Substitutions in a minibinder against a Klebsiella OmpR/PhoB-type domain

The surface covered by this binder runs from the face of a helix across a neighboring strand and loop, with aromatic and aliphatic side chains in the middle and basic ones around the rim. It belongs to an OmpR/PhoB-type domain-containing protein from Klebsiella. Nothing here was measured at the bench: all structures and outcomes were predicted by computation.

Target sequence: MLEEESVCHSEPTLYTIEGNIHFCPNENTLRNVIDGRTVTLLSTASECFKILIENQGRVISRDEMKELVWGKRGVIVSSNTFYQNMLNLRRGLKKVGAGKRLISTHYGKGVTIDNGLDITPIVTSVSNCSNL

Starting minibinder, 71 residues: GKEEFLETIEQLVRSGRYNFQTGVNAAMSAMGISLDKAQDIVFHVIMESDGDDDEEVVRKFRALLDEFERQ

Predicted complex (target, then binder):
């Protein structure tokens, strides 16, 4: 008897940020677990955030981010697209109560997440990735 | 120039019209700099100053622009 089920990847289903903020990359959401505030990010802003988290401590340039998020899909975007996505991300983080300096800028070089921040991946071993 | 830009930023902040786009437009108009440079300047200050009062925003722009003059 064959059942067709979604196969979940082994990659993280969520990240905890400084204990109180949950980022779910598959749903593009940020949530404050203390008070329930929730924000949905632009999907590409969510991808930018995942890249910053997975490269924590490394400065990622504007041009590198443009390539990683848009260029890999054959989409050429302006630098304004990068800035708007980073601002969308920062507004979302602020709305859920994340600290002001979670994302640091290095003028002329790019953006980073400092190594001192506590970001912990959570991997779920369920066979279905739906959030319930 | 620099002082005209800073006066414009102060007015935008006090009237609630300061954001990335208005800051970029002000920088290009007042200082005659490229779009690319205006975006870098305004992005840097916005990312550093969210939640700051009006005077702190203007101070951060001044500090960054003063650094450029020393180069």
């Amino acid at each position: 008897m064959l059942e067709e089920e979604s196969v979940c990847h082994s990659e993280p289903t969520l990240y905890t940020i400084e204990g109180n903020i949950h980022f779910c990359p598959n749903e593009n959401t940020l949530r404050n677990v203390i008070d329930g505030r929730t924000v949905t990010l632009l999907s590409t802003a969510s991808e930018c955030f995942k890249i910053l988290i997975e490269n924590q401590g490394r400065v990622i340039s504007r041009d590198e981010m443009k390539e990683l998020v848009w260029g890999k899909r054959g989409v050429i975007v302006s630098s304004n697209t990068f800035y708007q996505n980073m601002l969308n991300l920062r507004r979302g983080l602020k709305k859920v109560g994340a600290g002001k300096r979670l994302i640091s800028t290095h003028y002329g070089k790019g953006v980073t997440i400092d190594n001192g921040l506590d970001i912990t991946p959570i991997v779920t071993s369920v066979s279905n990735c739906s959030n319930l | 120039g620099k002082e005209e830009f800073l006066e414009t930023i102060e007015q935008l902040v006090r009237s609630g019209r300061y954001n990335f786009q208005t800051g970029v437009n002000a920088a290009m108009s007042a200082m005659g700099i490229s779009l690319d440079k205006a975006q870098d300047i305004v992005f840097h200050v916005i990312m550093e100053s969210d939640g700051d009062d009006d005077e702190e925003v203007v101070r951060k722009f001044r500090a960054l622009l003063d650094e450029f003059e020393r180069q």

The starting binder engaged mainly through its third helix. Its Phe43 lay against target Tyr83, Met86, Leu87, Thr105 and Val111, and its Met47 against target Arg90, Ile103 and Thr105. Salt bridges flanked this region, joining binder Asp36 to target Arg62 and binder Asp50 to target Lys94. Each design was made from the current lead, initially this sequence, and compared with it.

The first design combined M47K and F68L and was far inferior by the score. Lys47 kept none of methionine's contacts with target Arg90, Ile103 and Thr105, whereas Leu68, in the fourth helix, still met target Tyr107. That suggests position 47 was the cause, although neither substitution was tested alone.

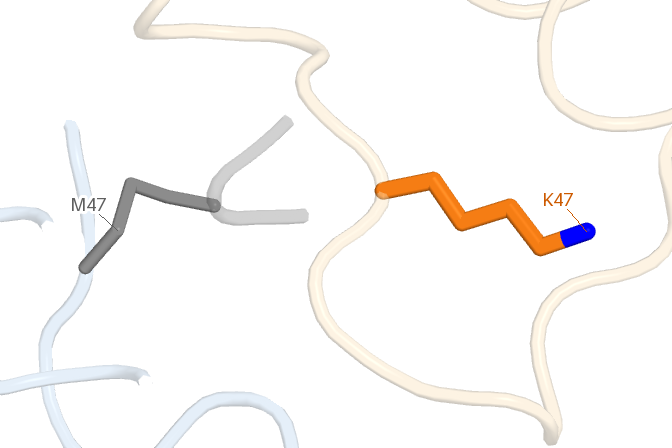
M47K, with the old binder laid onto the new pose, the old side chain gray and the new orange; target residues, blue in other close-ups, are too distant to be drawn. Only one of the repeated predictions is pictured each time, with dashes for its possible hydrogen bonds; some don't hold up in repeat predictions, and the text doesn't count them.

F20M, in the second helix, left predicted affinity about the same and was not kept. Phenylalanine had covered target Tyr83 and Leu87, while methionine reached only Tyr83, apparently enough for a large nonpolar residue here.

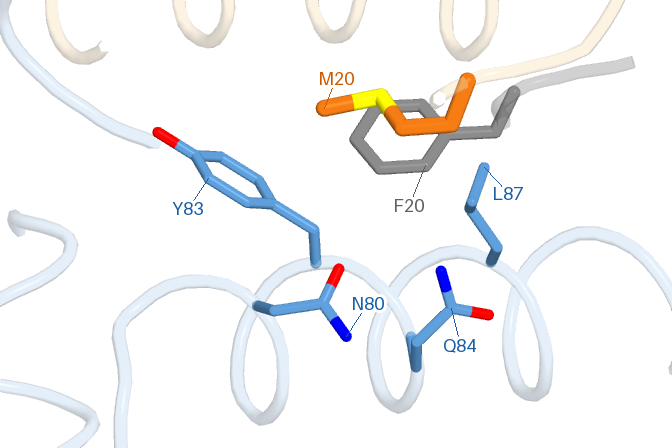
F20M beside target Asn80, Tyr83, Gln84 and Leu87.

With D40Q, in the third helix, predicted affinity rose sharply, and this design became the current lead. Gln40 stayed against target Tyr107 but gave up aspartate's hydrogen bond to Tyr83. Elsewhere, binder Glu48 and Asp52 gained salt bridges to target Arg101 and Lys94, respectively, while binder Lys60 came near the like charge of Arg101. A neutral amide may be easier than a carboxylate to bury beside aromatic rings.

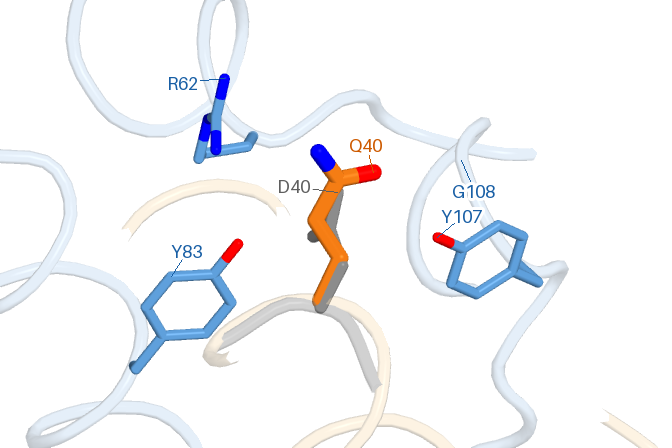
D40Q with target Arg62, Tyr83, Tyr107 and Gly108.

Q39I together with the reversion Q40D was strongly disfavored by the calculation. Ile39 rested on target Tyr83 as glutamine had. Asp40 recovered its hydrogen bond to that tyrosine and paired with target Arg62, which lost its bridge to binder Asp36. The result agreed with a preference for Gln40 and left isoleucine's own effect unclear.

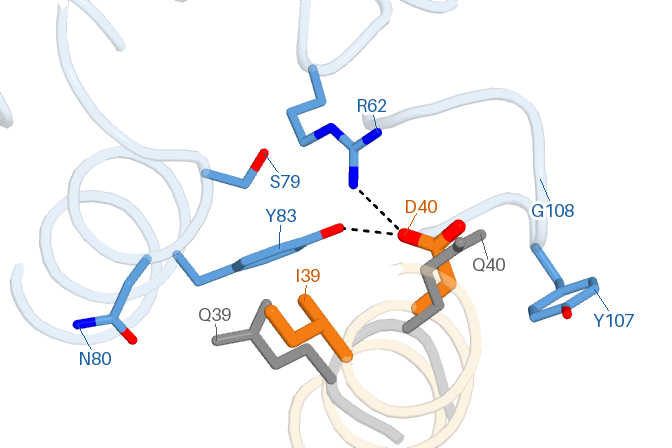
Q39I and Q40D near target Arg62, Tyr83 and Tyr107.

Predicted affinity fell with H44N and E48L, both in the third helix. Asn44 preserved histidine's contacts with target Thr105 and Tyr107. Leu48, however, only grazed target Arg101 and Thr105, where glutamate had supplied a salt bridge and hydrogen bonds. Losing those polar links was a plausible cause, though the pair did not isolate it.

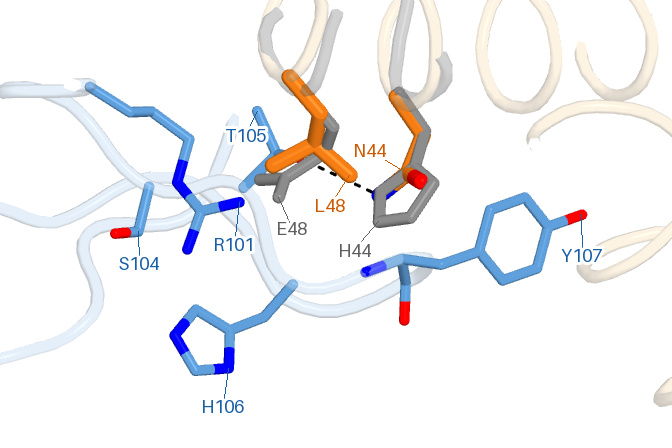
H44N and E48L alongside target Arg101, Thr105 and Tyr107.

The pairing of Q39A and F43R was predicted to be severely damaging. The binder could no longer be placed reliably, so its new contacts could not be read. Gln39 had touched target Tyr83, and Phe43 had occupied the largely nonpolar patch around target Phe82, Met86 and Val111, probably a poor setting for a charged arginine.

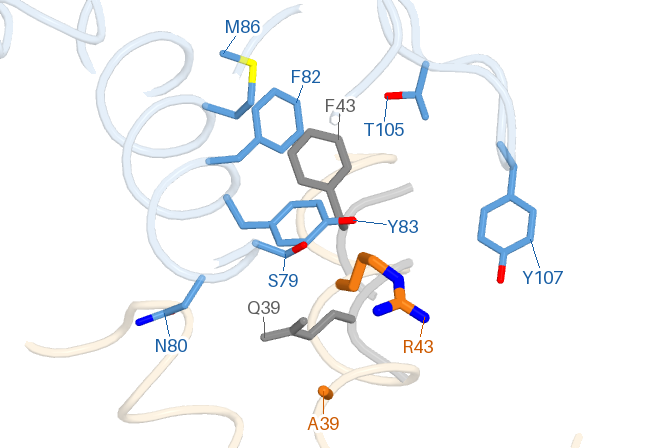
Q39A and F43R with target Phe82, Tyr83, Met86 and Thr105.

H44Q with M47T was predicted to be tolerated, and the current lead stood. Gln44 hydrogen-bonded to the target backbone at Thr105 and Tyr107. Thr47 lost methionine's contact with target Ile103 but stayed on Arg90 and hydrogen-bonded to Thr105. These polar contacts may have offset the reduced packing.

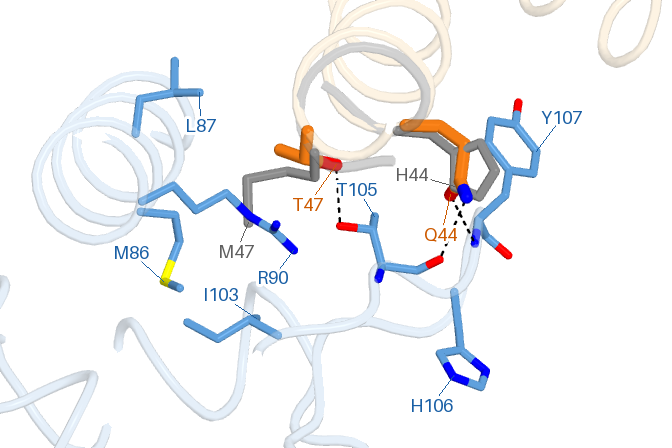
H44Q and M47T facing target Arg90, Ile103, Thr105 and Tyr107.

In the loop after the third helix, D50Y and D52W made no appreciable difference to the score and were set aside. Tyr50 retained aspartate's contact with target Lys100, reached Arg101 and hydrogen-bonded to the backbone of Ala98. Trp52 gave up the salt bridge to target Lys94 and found no lasting partner, so gains and losses may have cancelled.

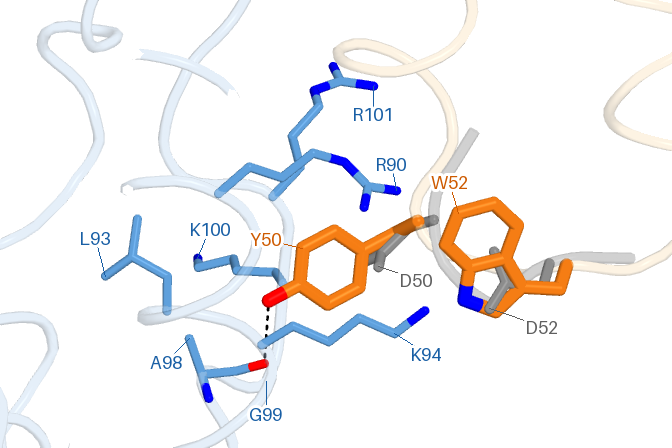
D50Y and D52W near target Lys94, Ala98, Lys100 and Arg101.

The design carrying S49P and D50G scored about level with the current lead and did not replace it. Where serine had only brushed target Arg90, Pro49 leaned on Lys100 and Arg101, while Gly50 lost aspartate's contact with Lys100. Binder Glu48 lost its salt bridge and binder Asp52 gained one to target Arg90, suggesting that this rim allows several comparable arrangements.

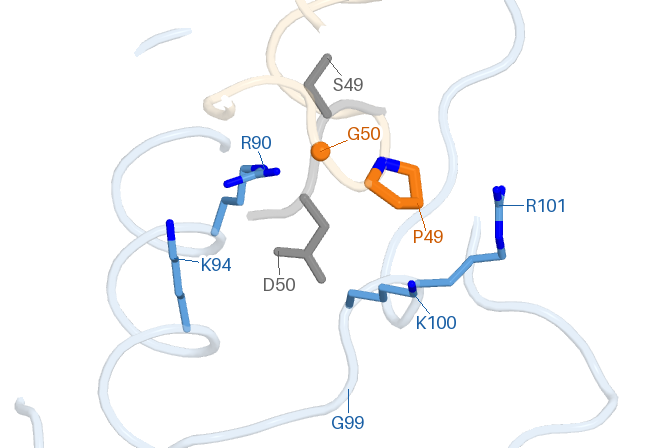
S49P and D50G with target Arg90, Lys94, Lys100 and Arg101.

L12Q, in the first helix, was neutral in the calculation and was not retained. Neither side chain made sustained contact with the target. The bridge from binder Glu48 to target Arg101 disappeared again, a sign that it contributed little by itself.

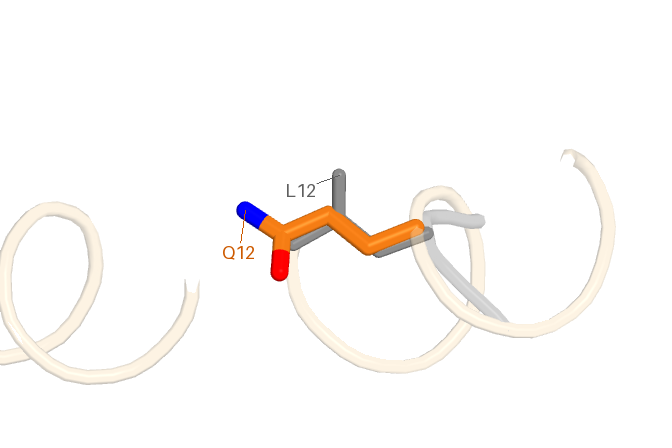
L12Q, with no target residue near enough to be drawn.

F43I plus E48A was inferior by the score. Ile43 held target Tyr83 and Leu87 but lost the ring's reach to Phe82, Met86, Thr105 and Val111. Ala48 shed glutamate's polar links to target Arg101 and Thr105. An underfilled central patch was a likely reason, though both substitutions could have contributed.

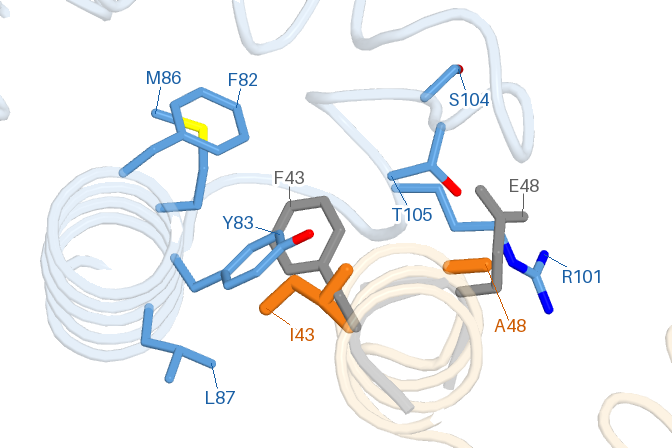
F43I and E48A beside target Phe82, Tyr83, Met86, Leu87, Arg101 and Thr105.

With F20V and I46E, predicted affinity fell steeply. The short Val20 lost target Tyr83 and scarcely reached Leu87. In the third helix, Glu46 exchanged isoleucine's packing against target Leu87 for a salt bridge to Arg91. Both substitutions withdrew nonpolar cover from the same leucine, and the new charge pair apparently could not compensate.

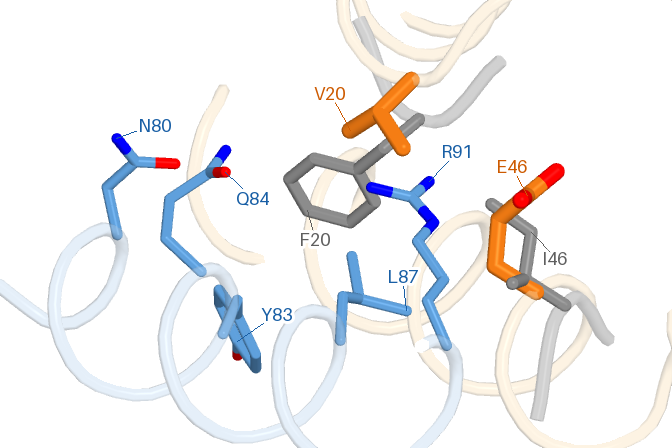
F20V and I46E around target Tyr83, Leu87 and Arg91.

The calculation favored D50M with F68I, and both joined Gln40 in the current lead. Whereas aspartate had touched target Lys100, Met50 lay along Arg90, Arg91 and Lys94, whose long hydrocarbon stems can accommodate a nonpolar neighbor. Binder Met47 gained target Leu87, and binder Asp52 switched its bridge from target Lys94 to Lys100, which binder Lys60 also approached. Ile68 simply kept phenylalanine's contact with target Tyr107. The contacts pointed toward Met50, but its share was not isolated.

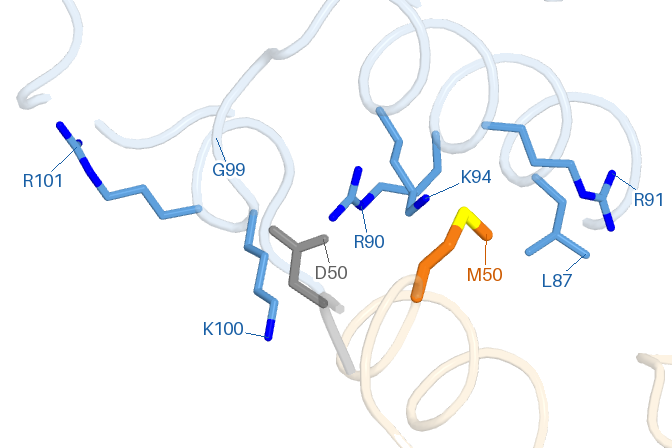
D50M among target Arg90, Arg91, Lys94 and Lys100.

F43M and L64F gave a design far inferior by the score. Met43 retained target Tyr83, Met86 and Leu87 but not Phe82, Thr105 or Val111. In the fourth helix, Phe64 touched target Tyr107 as leucine had, while binder His44 lost that contact. Poorer filling of the central patch, crowding near the tyrosine, or both may have been responsible.

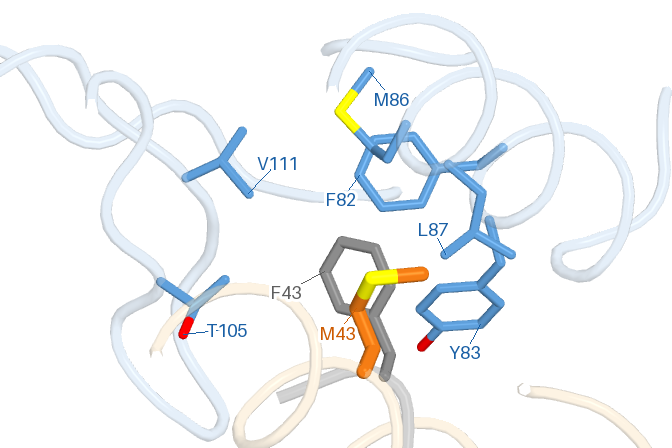
F43M with target Phe82, Tyr83, Met86, Leu87, Thr105 and Val111.

I46M combined with D54A was predicted to be advantageous, and both were carried forward. Met46 sat against target Leu87 just as isoleucine had, and position 54, in the fourth helix, had no stable target contact before or after. The contacts did not explain the gain.

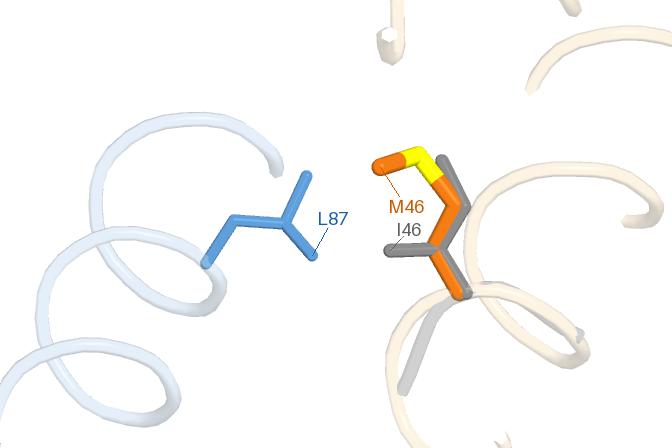
I46M next to target Leu87.

Q40V with M50Y was disfavored by the calculation. Val40 still touched target Tyr107. Tyr50 kept target Arg90 and Lys94 but traded Arg91 for Lys100, which lost its salt bridge to binder Asp52. A rigid ring may fit this rim less well than methionine, although the loss of Gln40 could equally have mattered.

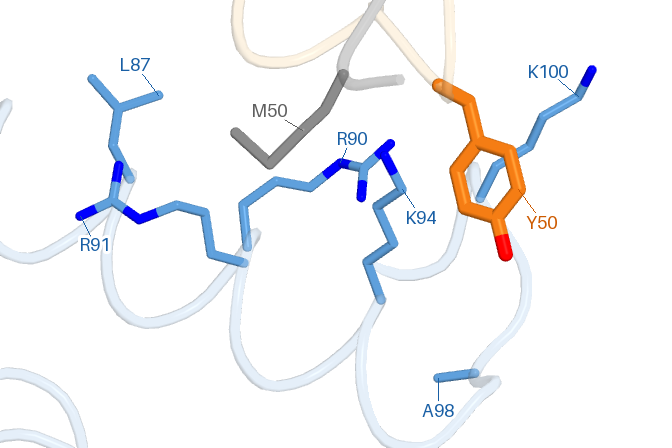
M50Y near target Arg90, Arg91, Lys94 and Lys100.

Predicted affinity held steady with H44Y, so histidine stayed. Tyrosine maintained the packing against target Thr105 and Tyr107 without histidine's hydrogen bond to Thr105, implying that the bond was dispensable when a larger ring covered the site.

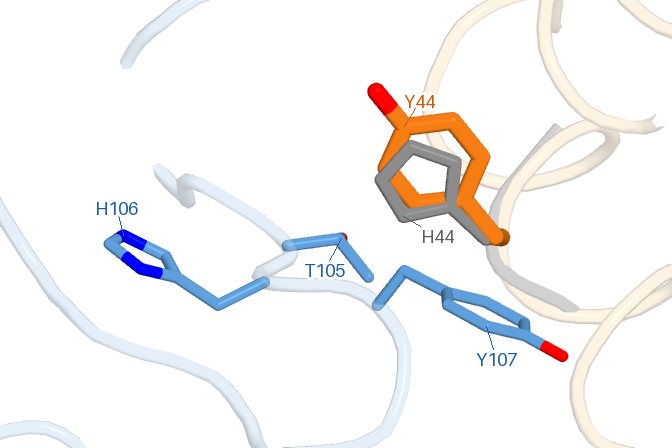
H44Y against target Thr105, His106 and Tyr107.

M47W and D52E were predicted to be tolerated, leaving the current lead in place. Trp47 covered most of methionine's footprint, apart from target Leu87, and added a hydrogen bond to the backbone of target Ile103. Glu52 conserved the bridge to target Lys100. There appeared to be room for more bulk at position 47, without evident benefit.

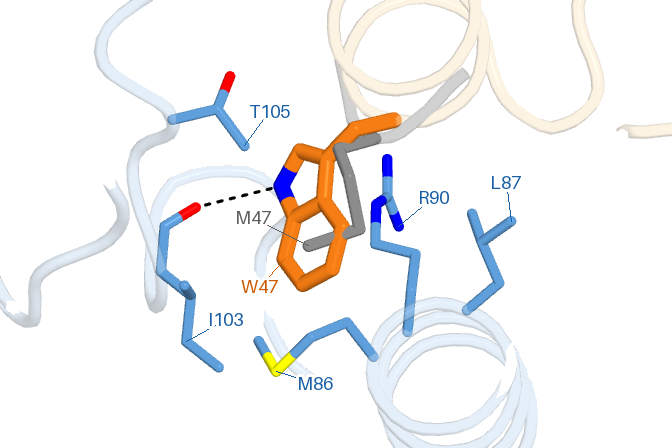
M47W with target Met86, Leu87, Arg90, Ile103 and Thr105.

F20I with K60E lowered predicted affinity. Ile20 still contacted target Tyr83 and Leu87. Glu60, in the fourth helix, removed a positive charge from the vicinity of target Lys100, but binder Asp52 lost its bridge to that lysine. This loss, or a poorer fit of the branched isoleucine, may have outweighed any relief of repulsion.

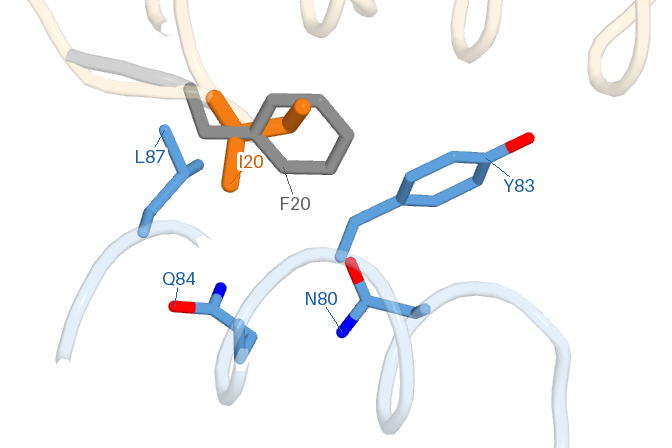
F20I beside target Asn80, Tyr83, Gln84 and Leu87.

The best design overall carried D40Q, I46M, D50M, D54A and F68I. It was far superior to the start by the score, and its interface was predicted with confidence.

Final sequence: GKEEFLETIEQLVRSGRYNFQTGVNAAMSAMGISLDKAQQIVFHVMMESMGDDAEEVVRKFRALLDEIERQ

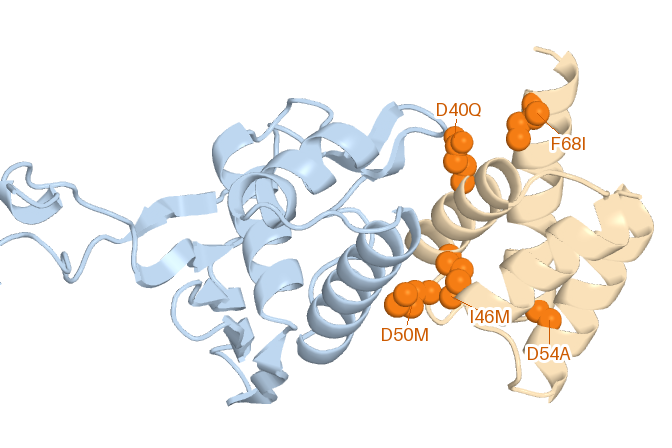
The whole final complex, with the target pale blue, the binder pale orange and side chains that differ from the start shown as orange spheres.

The predictions favored a binder helix with phenylalanine at position 43, spanning the target patch from Phe82, Tyr83, Met86 and Leu87 to Thr105 and Val111. Around it they favored substantial nonpolar side chains: phenylalanine or methionine at 20 over target Tyr83, methionine at 46 over Leu87, and methionine at 50 along Arg90, Arg91 and Lys94, with the caveat that the last two arrived alongside other substitutions. Glutamine in place of aspartate at 40, beside target Tyr107, was the only gain traced to a single substitution.

Other binder positions allowed more latitude. Histidine, glutamine or tyrosine served at 44 against target Thr105 and Tyr107, as did methionine, tryptophan or threonine at 47 against Arg90, and individual salt bridges at the rim often came and went with little predicted effect. Judging from paired substitutions, the predictions argued against replacing Phe43, placing valine or isoleucine at 20, or introducing charge into the nonpolar center, as with arginine at 43, glutamate at 46 or lysine at 47.